# Tuning a minibinder against a DUF4031 protein

The target is a DUF4031 domain-containing protein from Pseudomonadota.

Target sequence: MSVYVDSANIPFRNTLMCHMVADSEEELHAMATSLGMERRWHQKPGTHHSHYDIPIAKKAAALRLGAIEVSRRQLALFLRQRRKALSLDAS

Starting binder: MDDDDDEEELLYELALMQYDVDDDEVKEDRSAFVEAVAAMEALAEEAAADDEDDLDDDDWEAWMRYKKRLRRKALRKYRAKLRRKRRRRRL

This is the structural model for those sequences.
């Protein structure tokens, strides 16, 4: 349903990095492909931390494509809910 | 009423994402992990941009190595803190 980009600004070399998560891995990968990212950069596949790290230059493109910018608190709440949901699903 | 400290739990979720750590790796004592990360952030409060120019194509591999280093450092500090708490067990 939705793709989210957070407000992290992690310094790395000449850029700042942030995180991109989504409600499903299908939506996550579709957005990543639209941003020109390679699948091998996908982090933590199959877990509640499934995400991409993206430079802030790609964040603007993601927002134009419909991603939603979230605050640190909103991201934390999203991750907590996803962790709890996967915990319930693990038999 | 859930018995969670919302602020600490939110900090925990953010730390897991920031340091690329899984809940399973630190859920024995989540508070110890939050404390370990807070100490690391106090030390790196100002990451002066003492960066070298870099290559675009090689940036992703360098980023992955950097994340691995940060993740190892965070886990090492967590384990050290966990051992200290176990040794000081109250009563």
């Amino acid at each position: 349903m939705s793709v989210y980009v957070d407000s992290a600004n992690i310094p790395f070399r000449n850029t700042l990095m942030c995180h991109m998560v989504a409600d499903s891995e299908e939506e996550l990968h579709a957005m990543a492909t639209s941003l020109g990212m390679e699948r091998r950069w996908h982090q933590k596949p199959g877990t509640h931390h499934s995400h991409y790290d993206i430079p802030i230059a790609k964040k603007a493109a993601a927002l134009r494509l419909g991603a939603i910018e979230v605050s640190r608190r909103q991201l934390a709440l999203f991750l907590r809910q996803r962790r709890k949901a996967l915990s319930l699903d693990a038999s | 009423m859930d018995d969670d400290d919302d602020e600490e739990e939110l900090l925990y979720e953010l730390a897991l994402m920031q340091y690329d750590v899984d809940d399973d790796e630190v859920k024995e004592d989540r508070s110890a992990f939050v404390e370990a990360v807070a100490a690391m952030e106090a030390l790196a409060e100002e990451a002066a941009a003492d960066d070298e120019d870099d290559l675009d194509d090689d940036d992703w591999e360098a980023w992955m190595r950097y994340k691995k280093r940060l993740r190892r450092k965070a886990l090492r500090k967590y384990r050290a803190k966990l051992r200290r708490k176990r040794r000081r067990r109250r009563l």

All structures and binding outcomes here are computer predictions, not measurements.

## The binder's first and third helices

Trial 1 makes the swaps Asp4Asn and Glu61Asp, and the variant is predicted to bind about as well as the parent sequence, meaning the best design so far. Binder position 4 has no lasting contact either way. Glu61 only grazes the target's Arg40 and Trp41, while Asp61 forms a salt bridge with Arg40, to no evident benefit. Neither swap is kept.

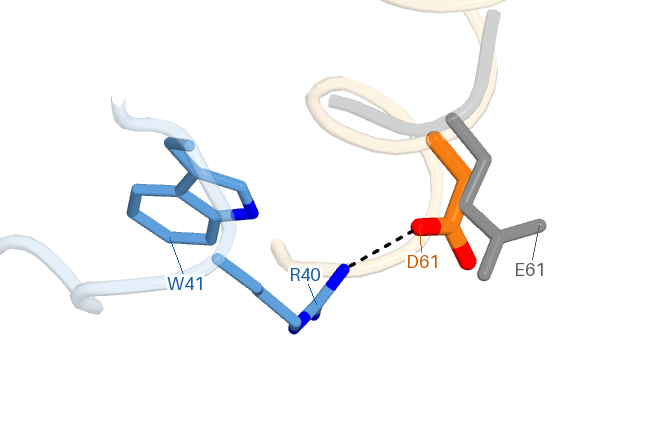
Glu61Asp beside target Arg40 and Trp41, with the old side chain in gray, the new one in orange and target residues in blue. Only one of the repeated predictions is pictured each time, with dashes for its possible hydrogen bonds; the text follows the consensus of the predictions, so the two can differ.

In trial 2, Leu10Ile with Trp60Tyr has a neutral influence on predicted binding. Ile10 keeps the target's Arg73 and Ala76 but loses Leu77. Tyr60 stays against target Met37 and Trp41, gives up Met17 and Pro55, and hydrogen-bonds to the backbone of target Asp53. The large indole seems dispensable, though the parent stays.

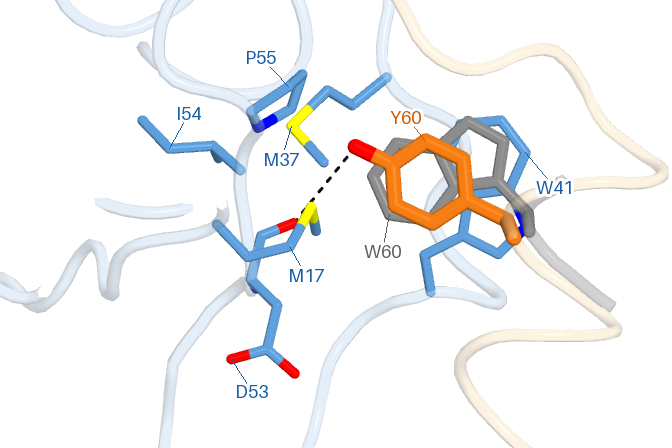
Trp60Tyr with target Met17, Met37, Trp41, Asp53 and Pro55.

Trial 3 tries Leu16Phe, and binding-wise the variant is predicted to be unchanged. Leu16 merely brushes the target's His49, whereas the ring rests against both His48 and His49. More contact with this loop brings no clear gain, and the swap is dropped.

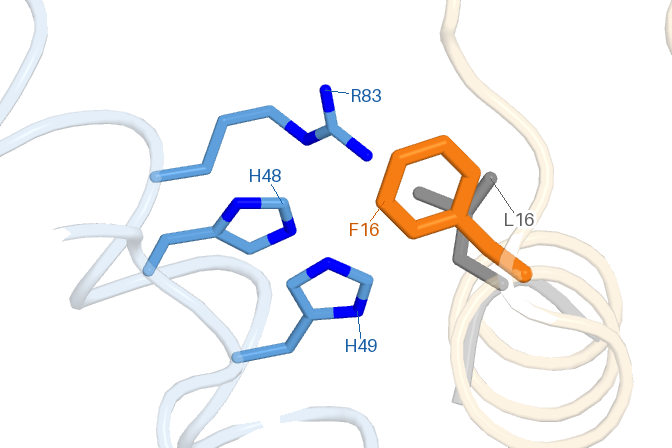
Leu16Phe near target His48 and His49.

Trial 4 combines Leu10Phe, Leu14Phe and Asp22Glu, which keep predicted binding steady. Phe10 adds the target's Arg80 to its neighbors, Phe14 trades Ala76 for His19, and Glu22 preserves the salt bridge to target Lys44. This surface appears to tolerate larger hydrophobic groups without rewarding them. The parent is retained.

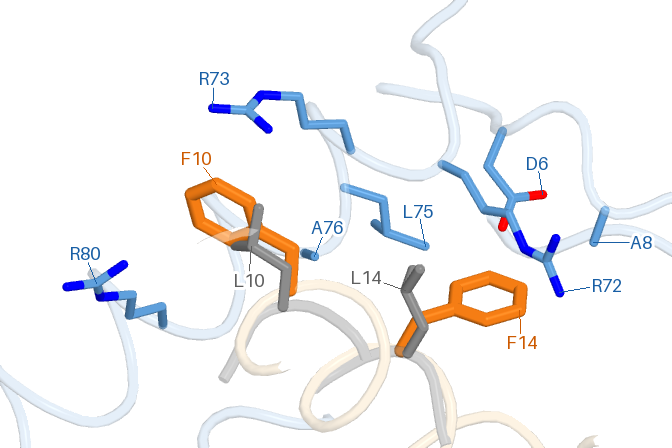
Leu10Phe and Leu14Phe against target Arg72, Arg73, Leu75, Ala76 and Arg80.

## The target's arginine-rich helix and the binder's loops

Trial 5 brings Asp6Glu, Glu41Leu and Asp53Glu, and this variant is expected to bind more avidly than the parent sequence. Asp6 pairs with the target's Arg80, while the longer Glu6 reaches Arg73 too. The binder's Glu53 settles against target Asn14, which the aspartate only skimmed, and makes a backbone hydrogen bond to Thr15. Position 41 has no stable contact before or after. Elsewhere, binder Glu45 gains a salt bridge to target Arg72. Longer acidic side chains may help, but no swap can be credited alone. All three carry forward.

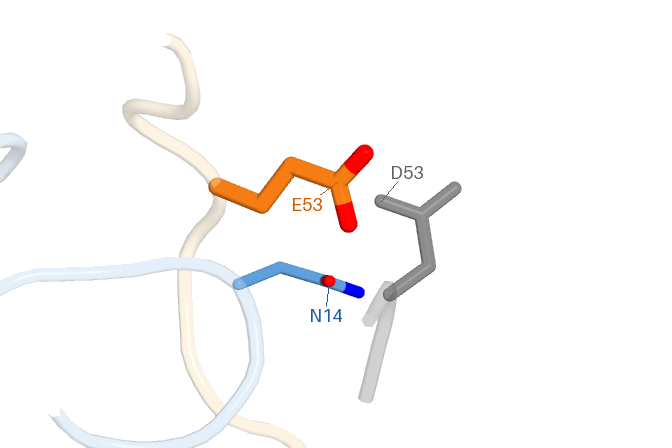
Asp53Glu beside target Asn14, with the old binder laid onto the new pose.

In trial 6, Leu14Phe, Leu16Phe and Val21Ile together are predicted to disfavor binding. Phe14 loses the target's Ala76, Phe16 adds His48, and Ile21, like the valine, hardly reaches His49. Each phenylalanine was tolerated in an earlier variant, so their combined bulk, the isoleucine or the changed parent could be responsible. None is kept.

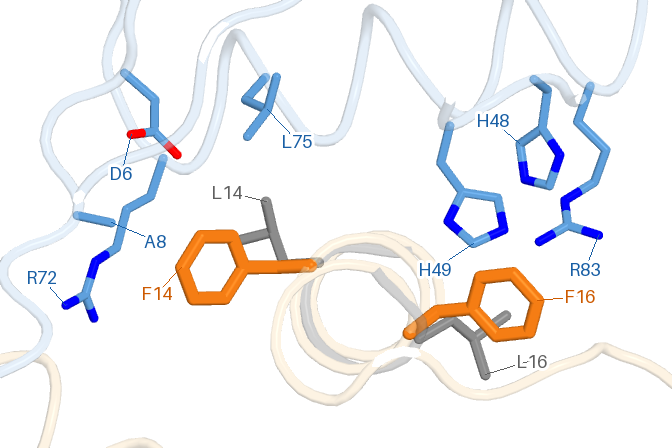
Leu14Phe and Leu16Phe with target His48, His49, Arg72 and Leu75.

Trial 7 tests Asp51Gly, and modelled binding is unchanged. Both residues sit at the fringe of the target's Asn14 and Thr15, suggesting that this side chain contributes little. The parent stays.

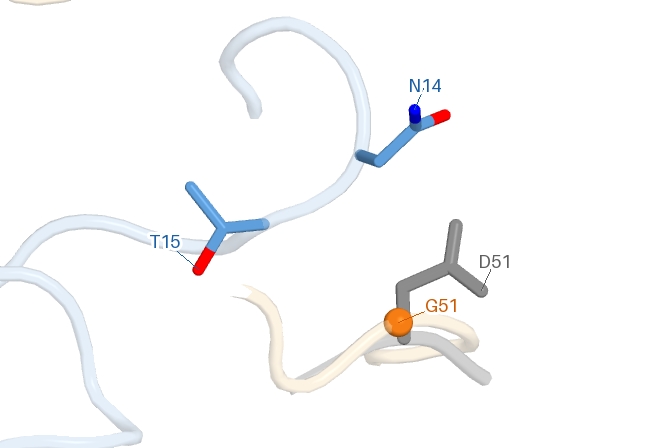
Asp51Gly near target Asn14 and Thr15.

Trial 8 pairs Glu45Met with Asp51Gly, which lowers predicted binding. Glu45, in the binder's second helix, has a salt bridge to the target's Arg72 and a backbone hydrogen bond to Asn9. Methionine loses both and only grazes Arg72, while Gly51 makes just glancing contacts. Since the glycine alone was neutral, suspicion falls on Met45. Both swaps are discarded.

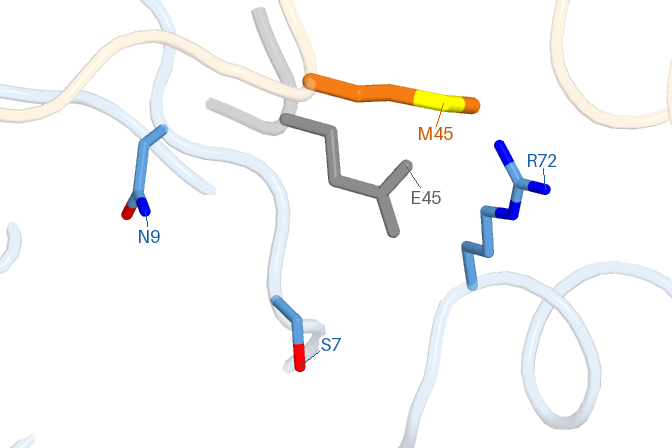
Glu45Met with target Ser7, Asn9 and Arg72.

Trial 9 makes Glu45Met alone, and the variant is predicted to bind less avidly than the parent sequence. Methionine lies against the target's Arg72, but the salt bridge and the bond to Asn9 are again missing. Nonpolar contact apparently cannot replace these polar interactions, so Glu45 stays.

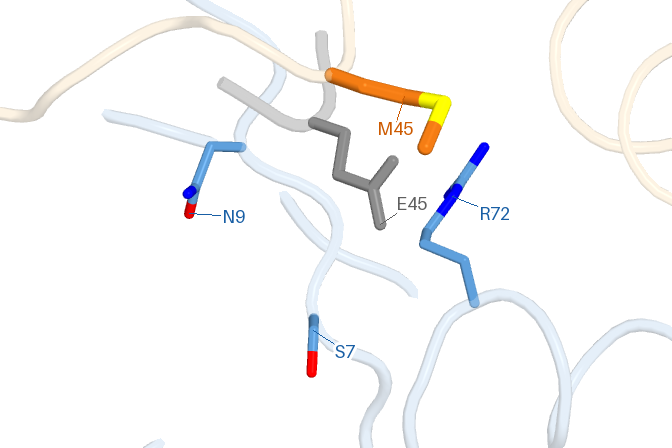
Glu45Met on its own, beside target Ser7, Asn9 and Arg72.

In trial 10, Leu14Lys, Val21Thr and Ala47Pro strongly disfavor predicted binding. The variant has no reliable docked arrangement, so its contacts cannot be read. In the parent, Leu14 nestles among the target's Arg72, Leu75 and Ala76, Val21 skims His49, and Ala47 meets Pro11. A positive charge beside Arg72 or a proline constraining the loop could each be costly, but the causes cannot be separated. The parent stands.

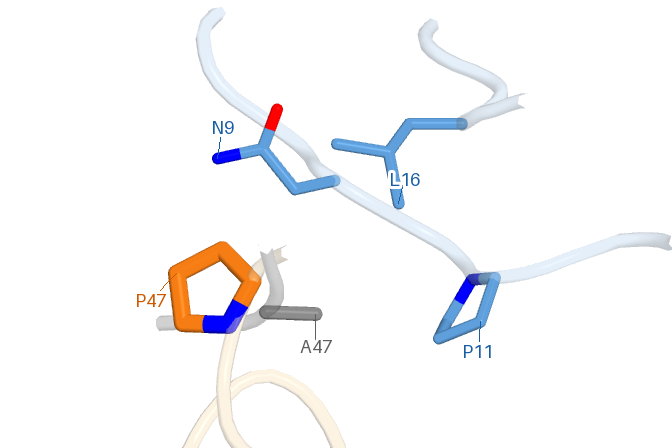
Ala47Pro near target Asn9, Pro11 and Leu16, with the variant laid onto the earlier design's pose.

## Around the target's histidines

Trial 11 tries Leu16Ala, and predicted binding is improved. Leucine in this parent leans on the target's His49, while alanine scarcely reaches it. Elsewhere, binder Leu10 gains contact with target Arg80, although binder Arg30 comes near the like-charged Arg83. A small side chain may let the first helix seat better, which would fit the lack of benefit from phenylalanine. Ala16 joins the parent sequence.

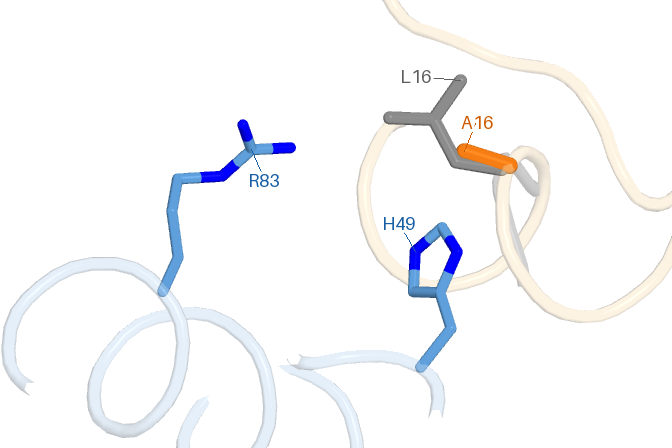
Leu16Ala with target His49 and Arg83.

In trial 12, Gln18His lowers predicted binding. Glutamine touches the target's Ile10 and His19, and histidine keeps only Ile10. Binder Ala44 also loses target Ile10, and Glu45 loses its backbone bond to Asn9. The stiffer ring may fit this junction poorly and unsettle the second helix. Gln18 stays.

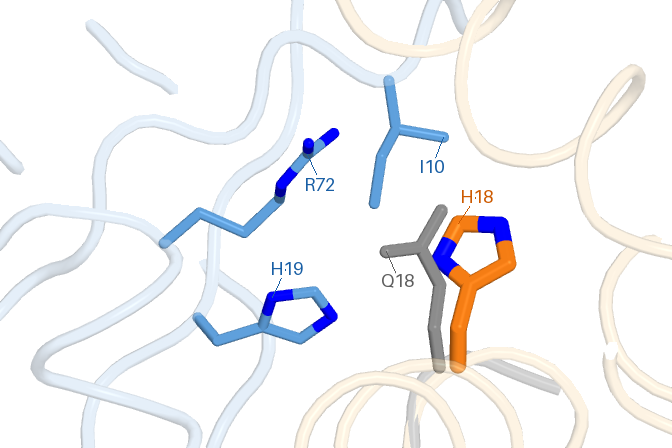
Gln18His among target Ile10, His19 and Arg72.

Trial 13 introduces Met17Thr and Asp57Lys, and the variant is expected to bind less avidly than the parent sequence. The binder's Met17 spans target His19, His49, His51 and Leu79, while the short threonine reaches only His19 and His51. Lys57 turns a like-charge encounter with target Glu38 into a salt bridge, but binder Asp20 loses its bridge to target Lys44. Lost hydrophobic reach may outweigh the better charge match. Neither swap is adopted.

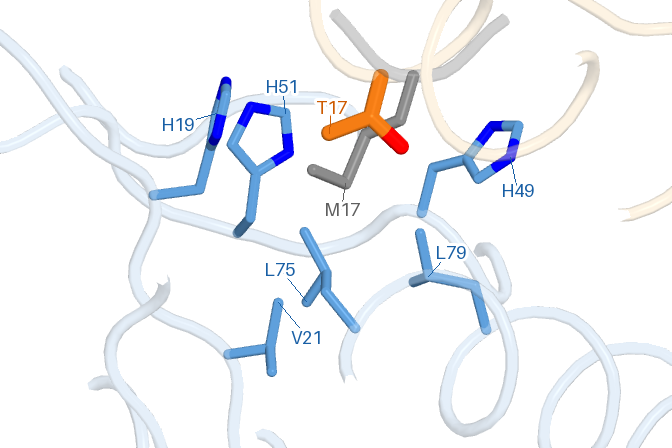
Met17Thr with target His19, His49, His51 and Leu79.

## The third helix and its neighboring loop

In trial 14, Val21Asn with Lys67Leu is predicted to disfavor binding sharply. Asn21 gives up valine's faint contact with the target's His49. Lys67 has a hydrogen bond to target Gln43 and a salt bridge to target Asp53, neither of which leucine can make. The salt bridges from binder Asp20 and Asp23 vanish too. Losing the lysine is the likelier cause, though it is not tested alone. The parent stays.

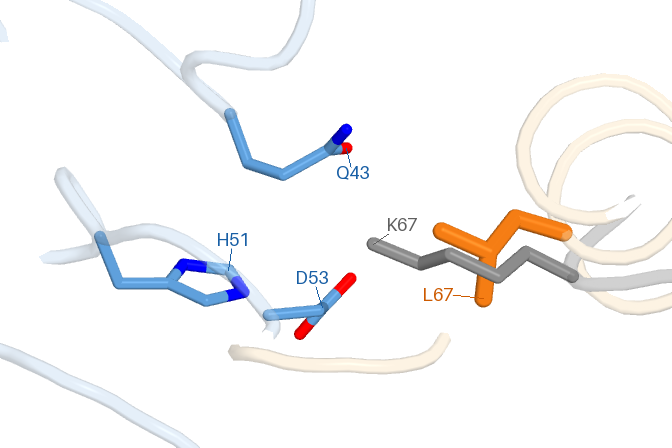
Lys67Leu beside target Gln43, His51 and Asp53.

Trial 15 combines Asp23Trp, Glu53His and Glu61Tyr, and modelled binding is impaired. Trp23 replaces a salt bridge to the target's Arg83 with simple packing. His53 loses the hydrogen bonds to target Asn14 and Thr15. Tyr61 stays against target Trp41 but offers Arg40 a hydrogen bond instead of a salt bridge. Removing these acids probably weakens the match to a positive surface, and all three swaps are dropped.

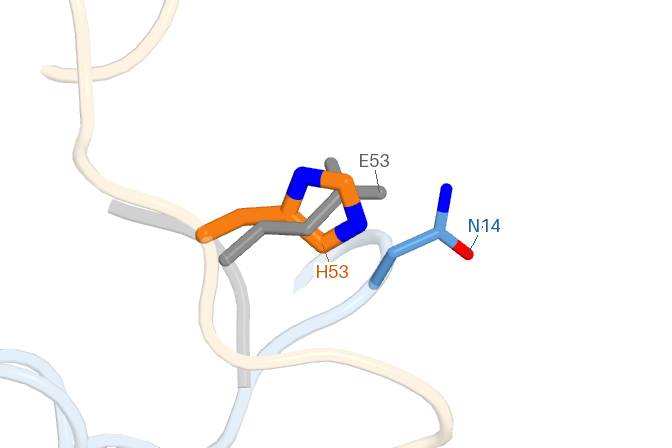
Glu53His next to target Asn14.

In trial 16, Glu52Pro and Trp60Met raise predicted binding. Pro52 keeps glutamate's contact with the target's Ile56 and adds Thr15. Met60 covers less than tryptophan, retaining only target Met37 and Trp41. Along the binder's loop, Ala47 and Glu53 gain backbone hydrogen bonds to target Asn9 and Asn14 respectively, and Asp54 meets Lys58. Proline may steady the loop, or methionine may make room for it. Both carry forward.

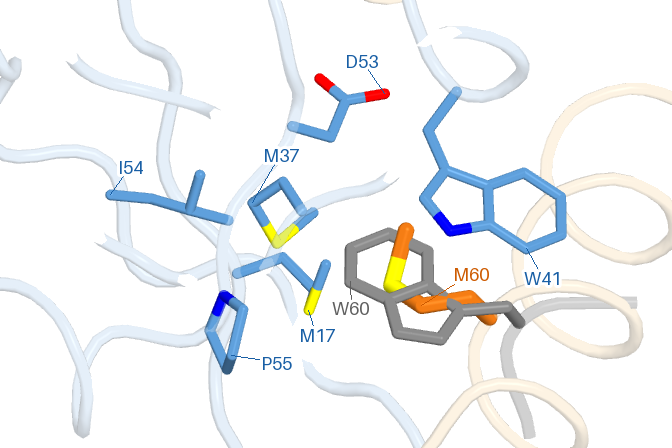
Trp60Met with target Met17, Met37, Trp41, Asp53 and Pro55.

## Along the first helix

Trial 17 makes Met17Leu, Asp20Gly and Asp51Gly, and the variant is predicted to bind less avidly than the parent sequence. Leu17 keeps methionine's partners and adds the target's Leu75. Gly20 exchanges a salt bridge to target Lys44 for a backbone hydrogen bond, and Gly51 makes only a faint new contact with Asn14. Binder Ala44 also loses its hold on target Asn9 and Ile10. The swaps are not kept.

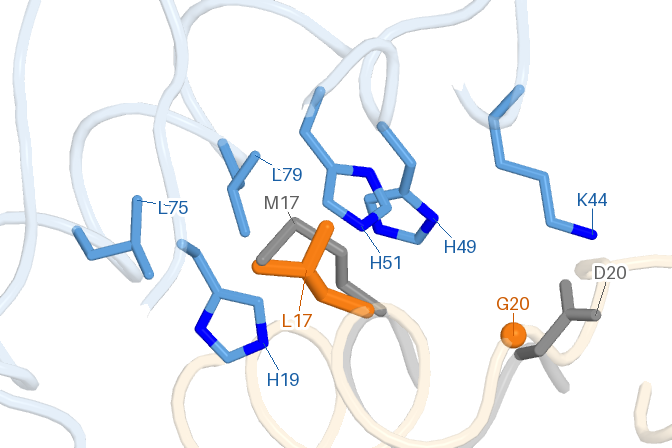
Met17Leu and Asp20Gly with target His19, Lys44, His49, His51, Leu75 and Leu79.

In trial 18, Met17Leu alone has a neutral influence on predicted binding. Leucine reaches the same target histidines and Leu79 as methionine. With Asp51Gly also neutral in an earlier parent, the previous trial's loss points toward Asp20Gly or the combination. Met17 remains.

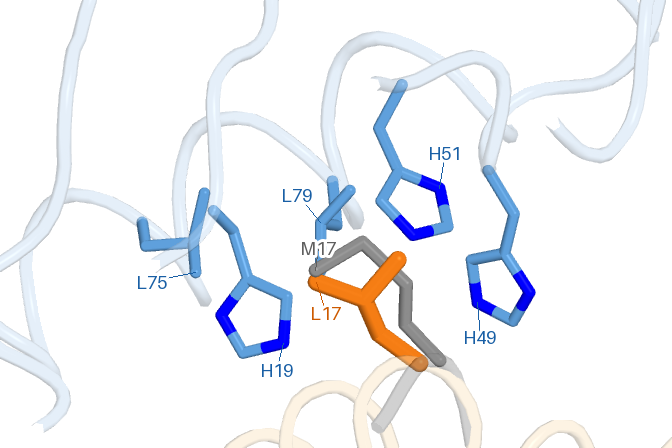
Met17Leu among target His19, His49, His51, Leu75 and Leu79.

Trial 19 combines Leu10Asn, Glu45Met and Asp51Gly, and predicted binding is badly impaired. Asn10 keeps the target's Ala76 and hydrogen-bonds to Arg80, but abandons Arg73 and Leu77. Met45 touches target Arg72, as glutamate does in this parent, and Gly51 grazes Asn14 and Thr15. Met45 was already unfavorable, and a polar residue at position 10 plausibly deepens the loss. None is adopted.

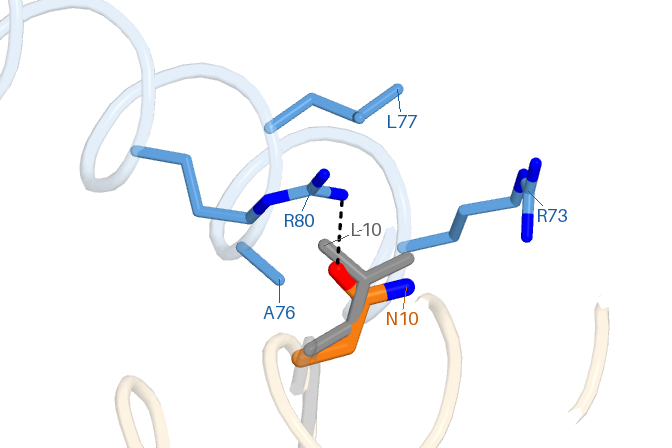
Leu10Asn facing target Arg73, Ala76, Leu77 and Arg80.

## What this target wants

The best design comes from trial 16 and carries Asp6Glu, Leu16Ala, Glu41Leu, Glu52Pro, Asp53Glu and Trp60Met. It is predicted to bind far better than the starting binder, with a confidently modelled interface.

Final binder: MDDDDEEEELLYELAAMQYDVDDDEVKEDRSAFVEAVAAMLALAEEAAADDPEDLDDDDMEAWMRYKKRLRRKALRKYRAKLRRKRRRRRL

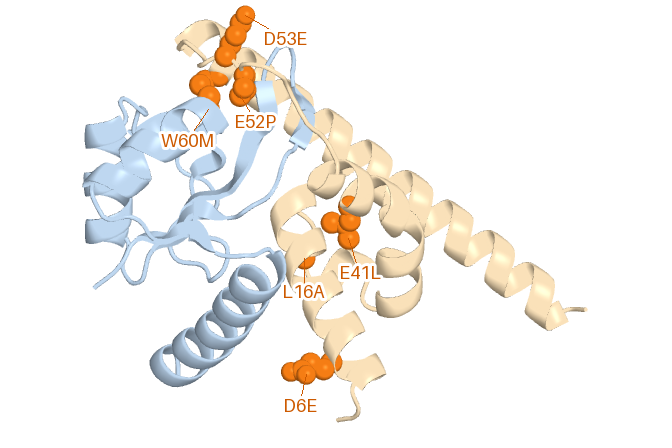
The final complex, with the target in pale blue, the binder in pale orange and side chains that differ from the start as orange spheres.

The predictions favor a hydrophobic stripe at binder positions 10, 14 and 17, set against the target's arginine-rich helix and nearby histidines. Leucine or methionine suits position 17, with a small alanine at 16 and glutamine at 18. Acids surround the stripe: binder Glu6, Glu7, Glu9, Glu13 and Asp23 pair with target Arg73, Arg80 and Arg83, Asp20 pairs with Lys44, and Glu45 sits against Arg72.

On the other side, the favored binder loop has Pro52 and Glu53 beside target Asn14 and Thr15. In the third helix, Met60 and Met64 cover target Trp41, Glu61 pairs with Arg40, and Lys67 pairs with target Asp53. The binder's aromatic Trp63 and Tyr66 meet target Phe12, though neither was varied.

The predictions argue against methionine at binder position 45 and histidine at 18. With less certainty, since these swaps came in groups, they discourage polar residues in the hydrophobic stripe, proline at 47, and removing the charges at 20, 23, 53, 61 or 67. Added aromatic bulk on the first helix brings no predicted gain.